How does a small protein hold on to a surface where greasy side chains lie among hydroxyl groups and exposed backbone? Covering the hydrocarbon is favorable, but a polar group stripped of water usually needs a new partner. This is the problem posed by our target, the MGS-like domain of the arginine-specific carbamoyl phosphate synthase large chain from Geobacillus stearothermophilus.

Target sequence: PYLQKKANANEVYVIGNIDAELEAEMTAKQLTIVADVPFSDWVKRDTALAVIDLGKEEGEANKRMTALSRQLLVFTERETLKLFLQALDVDHLDVQPIHGWLEKKKQA

Starting minibinder, 89 residues: SNERKAKAVARIASNEFVKYDSEEELKKEGELPVNQVERLVEVILGISVDDPDFDKYVDRVFEIAIEKYNKEKWKILAKIWNEKKRRRQ

A model of the two together, with the target as the first chain:
Amino acid sequence: PYLQKKANANEVYVIGNIDAELEAEMTAKQLTIVADVPFSDWVKRDTALAVIDLGKEEGEANKRMTALSRQLLVFTERETLKLFLQALDVDHLDVQPIHGWLEKKKQA
Amino acid sequence: SNERKAKAVARIASNEFVKYDSEEELKKEGELPVNQVERLVEVILGISVDDPDFDKYVDRVFEIAIEKYNKEKWKILAKIWNEKKRRRQ
Repeated sequence: PYLQKKANANEVYVIGNIDAELEAEMTAKQLTIVADVPFSDWVKRDTALAVIDLGKEEGEANKRMTALSRQLLVFTERETLKLFLQALDVDHLDVQPIHGWLEKKKQA
Repeated sequence: SNERKAKAVARIASNEFVKYDSEEELKKEGELPVNQVERLVEVILGISVDDPDFDKYVDRVFEIAIEKYNKEKWKILAKIWNEKKRRRQ
């Protein structure tokens, strides 16, 4: 498969507005809210991670579909975005090797 | 843990897929939500698509999603995922 994005991509493109709380949460997770870049240029970057469009208005469906076709994440609901940000908080100290995880799965 | 992260991916993906209400829509556009699941696995579980075990992580997410969320929709998406896996092998 042709994956054009880095595993550590961190750039977020916001359509419309987000509140200061979400902005602070994204910054705390080391995500960068992109400014002063046209969408058509930004969406091609290896560092592009996600498009956020909480308003779901104003004819922006083309941008959302373009992002999905380039394997970017698209968030259209505030609560889903918060779940994503919380998941980025999952600690790294409790990482199991895939071998052990798959063995546990078989028993379930 | 990997299990907790996989559950989060399944929940996030399920929240964004509510707009697909019919089998016809899923067949037409279902590769897009599958791509989003793969990307979430990469980002949240930290596993590269090039990792030989990547597909197994995605498989587990689909299993969780089928068990805990909309089974009918997720079974259709799983068929699309299985076909995608076959094309890569």

Every structure and outcome here is a computed prediction, untested by experiment.

## Round 1

Problem: Is N2G+L32Y expected to increase the binder's affinity for the target?

Solution: Yes, an increase is expected. In binder helix 3, Leu32 rests against target Met65 and Leu68; the larger Tyr32 keeps both and reaches Ser69. In helix 1, Gly2 gives up Asn2's hydrogen bond to the target's Gln96 backbone and only grazes Ile98 and Trp101. The binder shifts, bringing its Ile47 against target Ile98 and His99. Broader coverage by tyrosine may help, but neither change is tested alone. Both are carried forward.

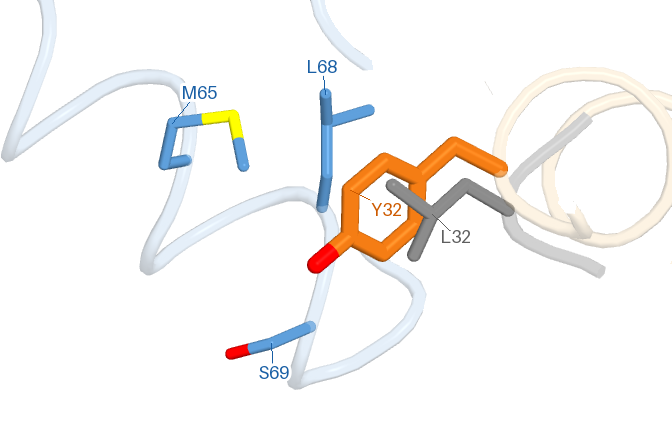
L32Y beside target Met65, Leu68 and Ser69, with the old side chain gray, the new one orange and target residues blue. These views use one predicted model apiece and draw its polar contacts as dashes; only those that persist from model to model count as bonds in the text.

## Round 2

Problem: What happens to affinity when I12F+Q36Y is introduced?

Solution: Predicted affinity falls sharply. Binder Ile12, in helix 1, lies against target Thr80, Leu83 and Phe84, while binder Gln36, in helix 3, meets target Leu68. With aromatic rings at both positions, the binder cannot be placed reliably. Crowding is plausible, though either ring could be responsible.

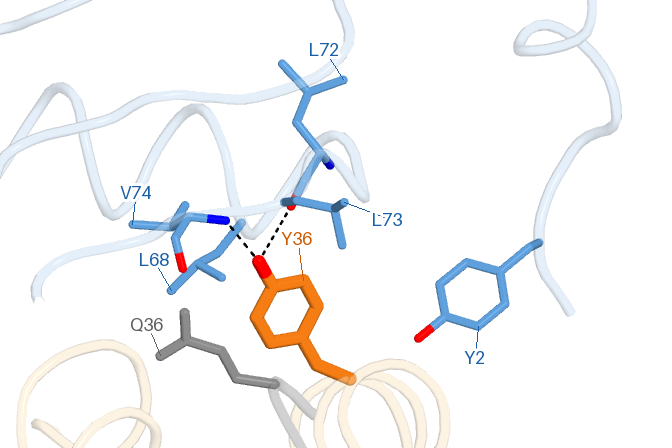
Q36Y among target Tyr2, Leu68, Leu72, Leu73 and Val74.

## Round 3

Problem: Compare E42R+R60I with the best design so far: which binds more tightly?

Solution: The best design so far, by a wide predicted margin. In binder helix 3, Arg42 trades glutamate's contact with target Leu3 for a hydrogen bond to the Gln71 backbone. In helix 4, Ile60 removes a positive charge near target Lys105 and keeps Trp101, but loses Leu102. The binder also moves, and its Glu16 leaves target Phe75 and the Thr76 backbone. These losses may outweigh the local gains.

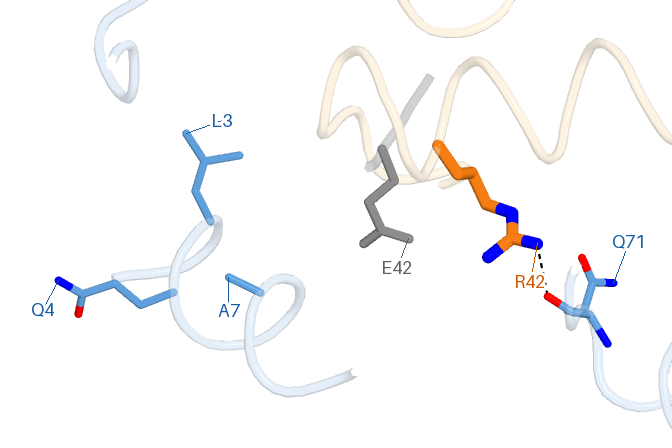
E42R with target Leu3, Gln4, Ala7 and Gln71.

## Round 4

Problem: In your opinion, does I12L push affinity up or down?

Solution: Down, and steeply, in the prediction. Binder Leu12 touches target Thr80, Leu83 and Phe84 just as isoleucine does, while elsewhere binder Asp51 loses a hydrogen bond to target His99. The contacts hardly explain so large a fall. Since these side chains differ only in branching, exact shape may matter here.

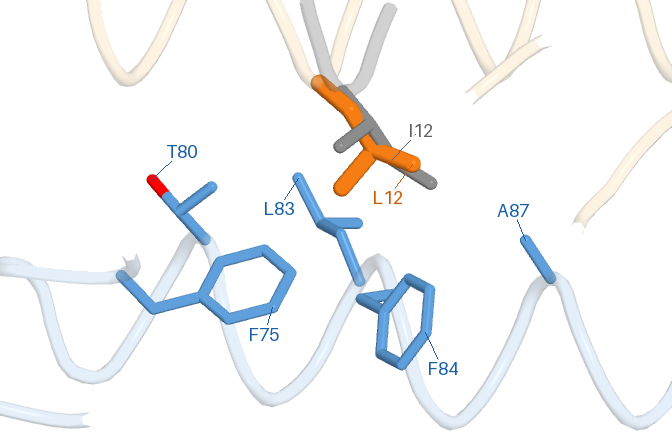
I12L facing target Phe75, Thr80, Leu83, Phe84 and Ala87.

## Round 5

Problem: Should we expect E29Y+Y32K to increase affinity?

Solution: No; it is expected to stay about the same. Position 29, in binder helix 2, makes no lasting target contact as either residue. Binder Lys32 loses target Ser69 but still lies along Met65 and Leu68, so its hydrocarbon stem may stand in for the ring. Neither change is kept.

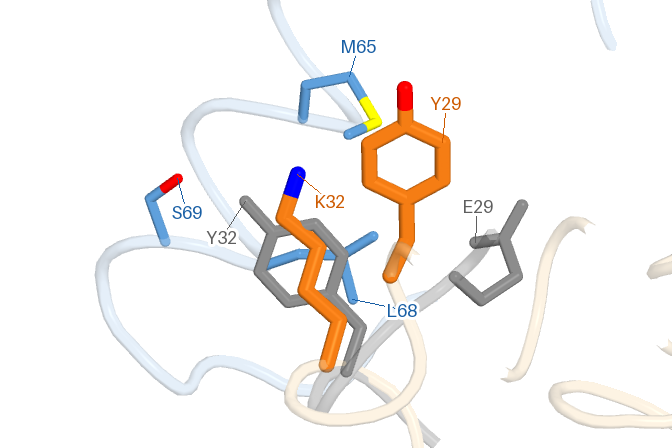
E29Y+Y32K with target Met65, Leu68 and Ser69.

## Round 6

Problem: What does I44W+V49I do to affinity?

Solution: Modelled affinity drops a long way. Ile44, in binder helix 3, sits against target Phe84 and Ala87, and Val49, in a binder loop, touches target Leu3. The variant has no dependable bound arrangement. Tryptophan adds far more bulk and is the likelier cause, but this pair cannot settle that.

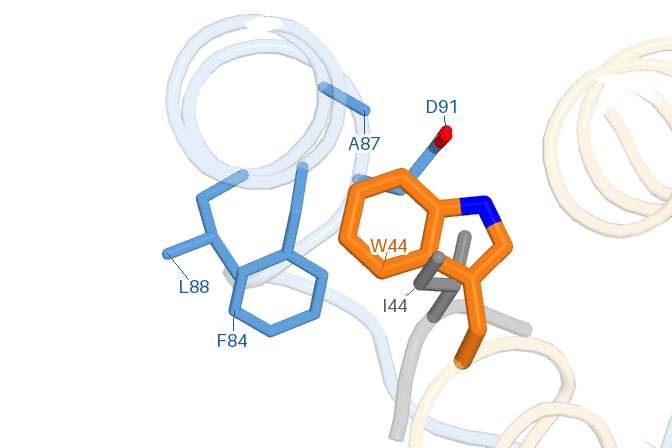
I44W near target Phe84, Ala87, Leu88 and Asp91.

## Round 7

Problem: Which binds more tightly, E3I+I12F or the best design so far?

Solution: The best design so far is predicted to bind much more tightly. In binder helix 1, Glu3 leans on target Trp101 and forms a salt bridge with Lys105; Ile3 loses the bridge and merely brushes the ring. Binder Phe12 keeps target Leu83 and Phe84 but exchanges Thr80 for Ala87. This fits a shape preference at position 12, although the lost charge pair may contribute.

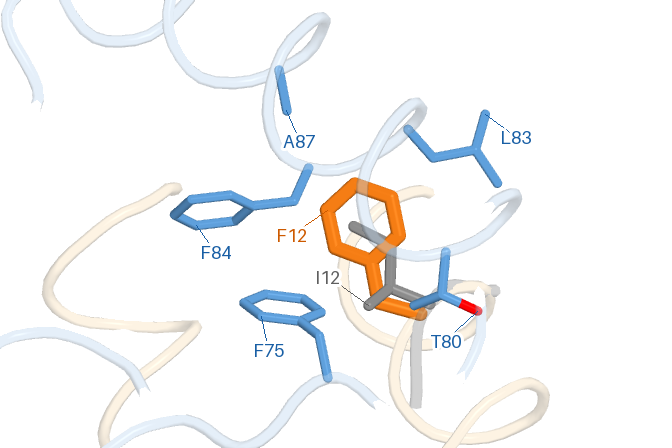
I12F beside target Phe75, Thr80, Leu83, Phe84 and Ala87.

## Round 8

Problem: Would you say E3M+L40W moves affinity up or down?

Solution: Far down, by prediction. Binder Leu40, in helix 3, nestles against target Leu73 and Phe84, where tryptophan may be too large. Binder Met3 cannot reproduce Glu3's salt bridge to target Lys105. No trustworthy complex emerges, and the two effects remain entangled.

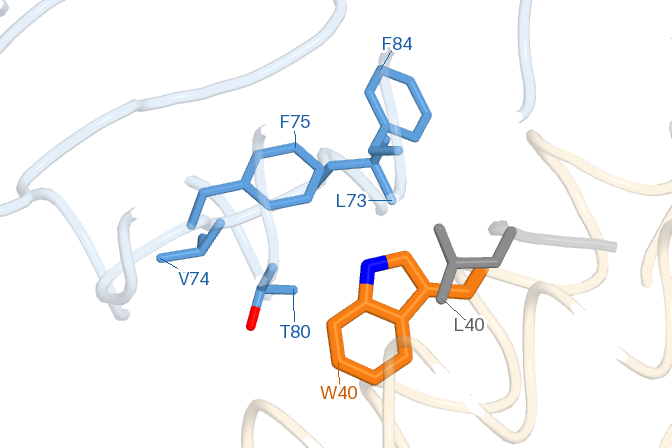
L40W among target Leu73, Val74, Phe75, Thr80 and Phe84.

## Round 9

Problem: Is I44W alone expected to raise affinity?

Solution: No; a large decrease is expected. Replacing binder Ile44 is enough to leave the binding geometry uncertain, without V49I. The space beside target Phe84 and Ala87 seems suited to a compact hydrocarbon side chain.

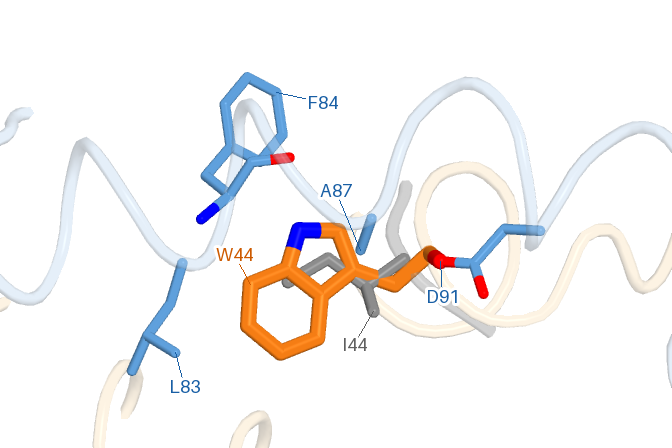
I44W with target Leu83, Phe84, Ala87 and Asp91.

## Round 10

Problem: What happens to affinity with R39A+Y57I?

Solution: Computed affinity falls heavily. In binder helix 3, Ala39 still touches target Leu73 but lacks arginine's hydrogen bond to the Lys6 backbone. In helix 4, Ile57 retains target Ile98 and Leu102, losing tyrosine's contact with Trp101 and its hydrogen bonds to the Ile98 and His99 backbone. The binder shifts as well. Both changes remove polar links, so either could matter.

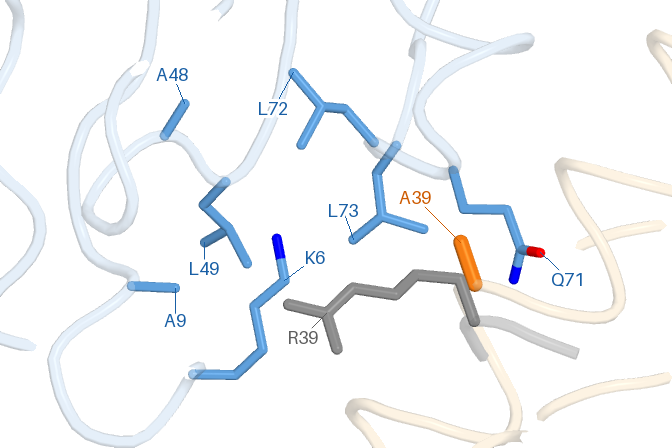
R39A near target residues including Lys6, Leu49, Gln71 and Leu73.

## Round 11

Problem: Set Y57N against the best design so far: which holds the target more tightly?

Solution: The Y57N variant, according to the prediction. Binder Asn57 abandons tyrosine's contacts with target Ile98, His99, Trp101 and Leu102 and finds no stable replacement. The binder resettles, and its Glu3 and Ile47 also lose packing against that stretch. Lost contacts do not explain a gain; perhaps releasing the target's tail lets the remaining interface sit better. This casts suspicion on R39A in round 10, without isolating it. Y57N is carried forward.

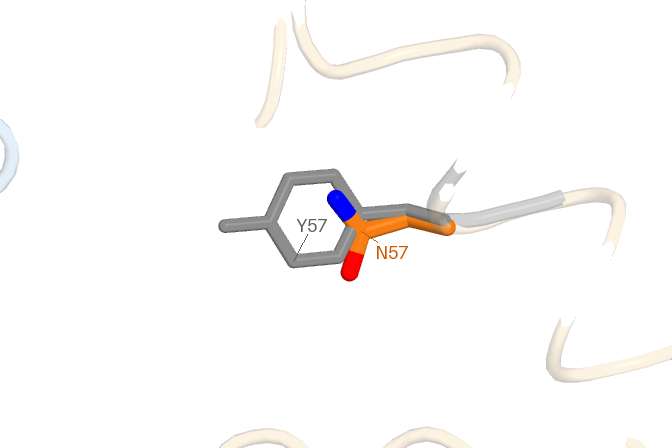
Y57N, with the old binder laid onto the new pose and no target residue close enough to draw.

## Round 12

Problem: Which way do you think I44H pushes affinity?

Solution: Down, by a large predicted amount. Histidine puts a polar ring where binder Ile44 meets target Phe84 and Ala87, and no convincing placement results. As with tryptophan, a flat ring bearing nitrogen appears to be a poor substitute for branched hydrocarbon.

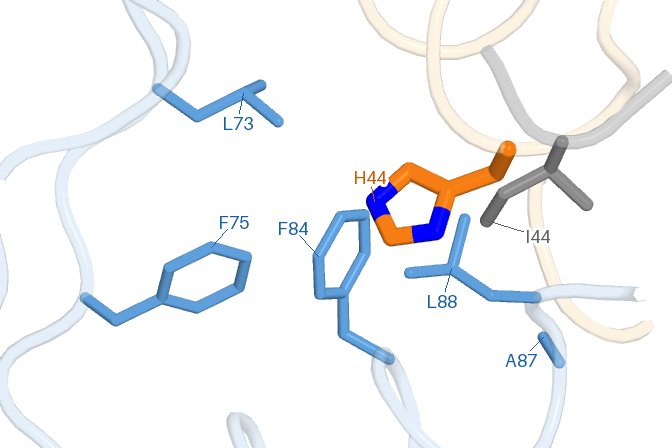
I44H laid onto the earlier design's pose, with target Leu73, Phe75, Phe84, Ala87 and Leu88.

## Round 13

Problem: Is G2N expected to strengthen binding?

Solution: No; essentially no difference is expected. This restores the binder's starting residue, but neither Gly2 nor Asn2 now keeps in touch with the target, which may be why it matters so little. The best design so far stands.

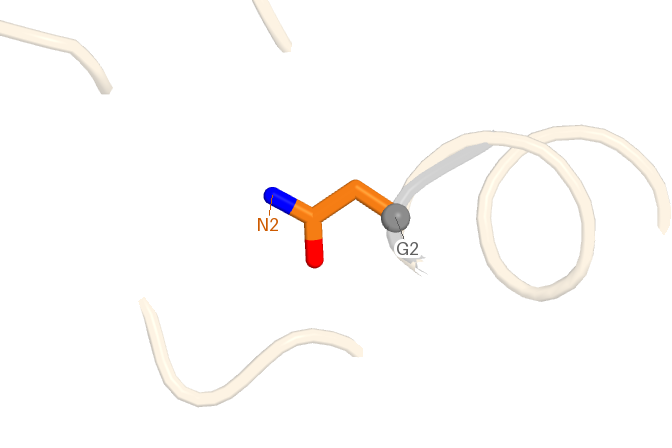
G2N, with no target residue near enough to show.

## Round 14

Problem: How does affinity respond to E16A?

Solution: Predicted affinity holds steady. Glu16, in binder helix 1, contacts target Phe75 and Thr80 and hydrogen-bonds to both the side chain and backbone of Thr76. Ala16 scarcely reaches Thr80, but a shift brings binder Asn15 against target Leu83. Glutamate's bonds may only just repay the cost of drawing its charge out of water. The variant is set aside.

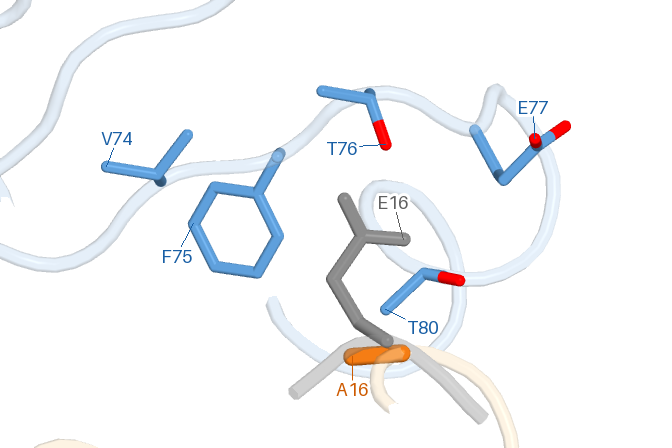
E16A opposite target Val74, Phe75, Thr76, Glu77 and Thr80.

## Round 15

Problem: Between E16L and the best design so far, which binds more tightly?

Solution: Neither; they look equivalent as modelled. Binder Leu16 covers target Phe75 and Thr80 without glutamate's hydrogen bonds. The binder moves, and its Lys19 loses a hydrogen bond to target Thr76 and a salt bridge to Glu77. Nonpolar burial may offset these losses. We do not keep the change.

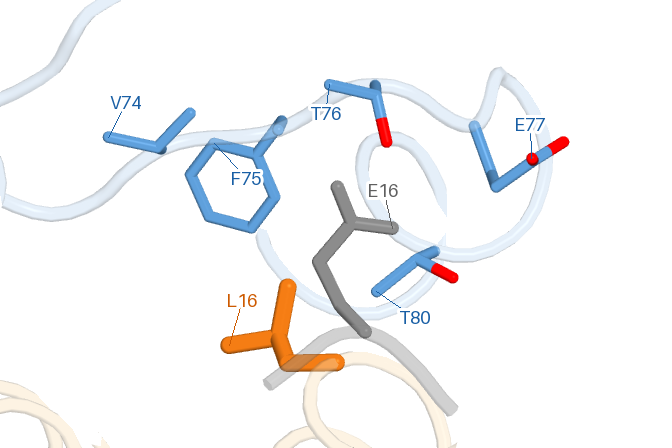
E16L opposite target Val74, Phe75, Thr76, Glu77 and Thr80.

## Round 16

Problem: What is your view: does G2N+E16A send affinity up or down?

Solution: Up, the prediction says. Binder Asn2 still has no settled contact, and Ala16 again sheds glutamate's bonds and only skims target Thr80. Binder Asn15 now hydrogen-bonds to the Thr80 backbone and meets target Leu83, while binder Ile44 reaches target Leu88; binder Lys19 loses its bridge to target Glu77. A closer fit around the target helix may explain the gain. Each change alone is neutral, however, and the contacts do not reveal why they help together. Both are carried forward.

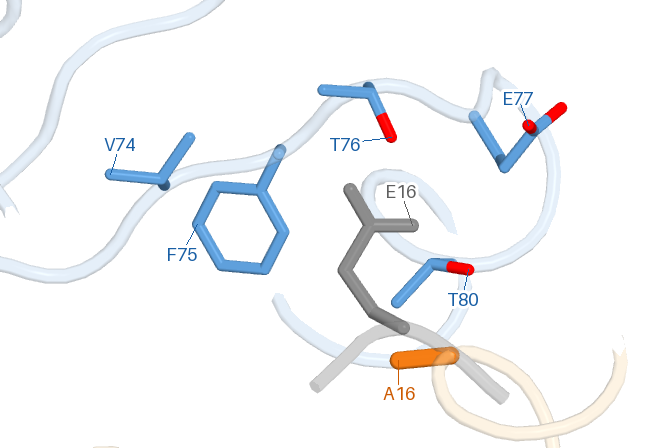
E16A, from G2N+E16A, with target Val74, Phe75, Thr76, Glu77 and Thr80.

## Round 17

Problem: Is R11M expected to increase affinity?

Solution: No; a large decrease is expected. In binder helix 1, Met11 touches target Leu83 as arginine does. Yet the binder shifts: its Asn15 loses the bond to the target's Thr80 backbone, and its Gln36 loses both a bond to the target's Leu72 backbone and contact with Leu73. Arginine may help maintain the alignment those interactions need, and it stays.

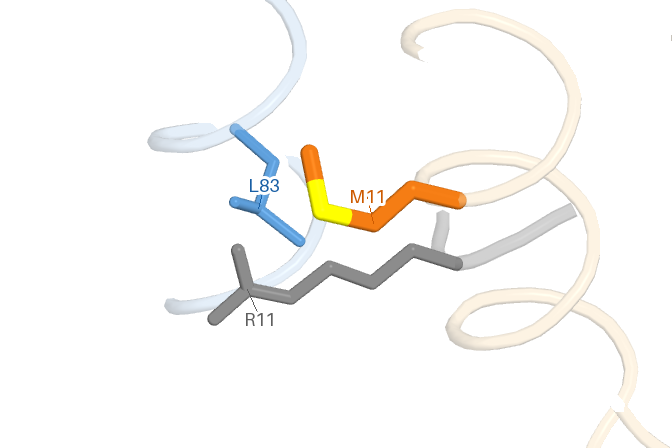
R11M beside target Leu83.

## What the predictions favor

The best design overall comes from round 16 and is predicted to bind far better than the start. It carries E16A+L32Y+Y57N, with position 2 back at asparagine.

Final sequence: SNERKAKAVARIASNAFVKYDSEEELKKEGEYPVNQVERLVEVILGISVDDPDFDKNVDRVFEIAIEKYNKEKWKILAKIWNEKKRRRQ

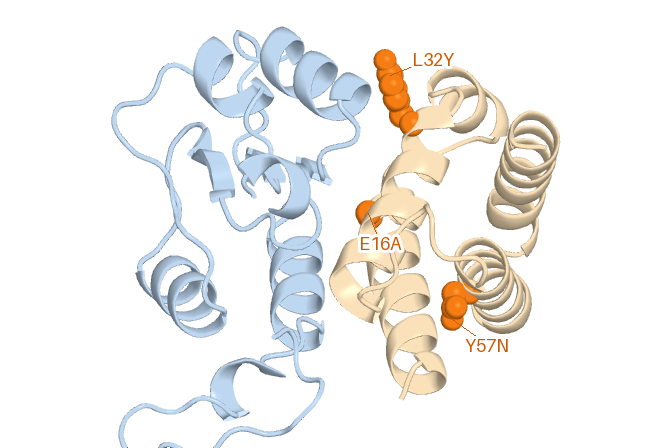
The final complex, with the target pale blue, the binder pale orange and side chains that differ from the start as orange spheres.

The confidently modelled interface rests on binder helices 1 and 3. At its center, the predictions favor aliphatic side chains: binder Ile12, Leu40, Val43 and Ile44 gather around target Phe84. Keep isoleucine at 12 and 44, since even leucine at 12 is costly, as are tryptophan and histidine at 44. Aromatic rings at 12, 36 and 40 also look unfavorable, though that evidence comes only from paired changes.

Around this center, the favored design pairs polar groups: binder Asn15 with target Thr80, and binder Gln36 with the backbone of target Leu72 and Val74. Binder Arg11 is worth retaining, as, less certainly, is Arg39. Binder position 32 appears to suit a side chain that can lie across target Met65 and Leu68, while position 16 tolerates charged, greasy or small residues. At binder position 57, the predictions prefer an asparagine that leaves the target's tail free to a tyrosine that grips it, so avoid judging a change by its nearest contacts alone.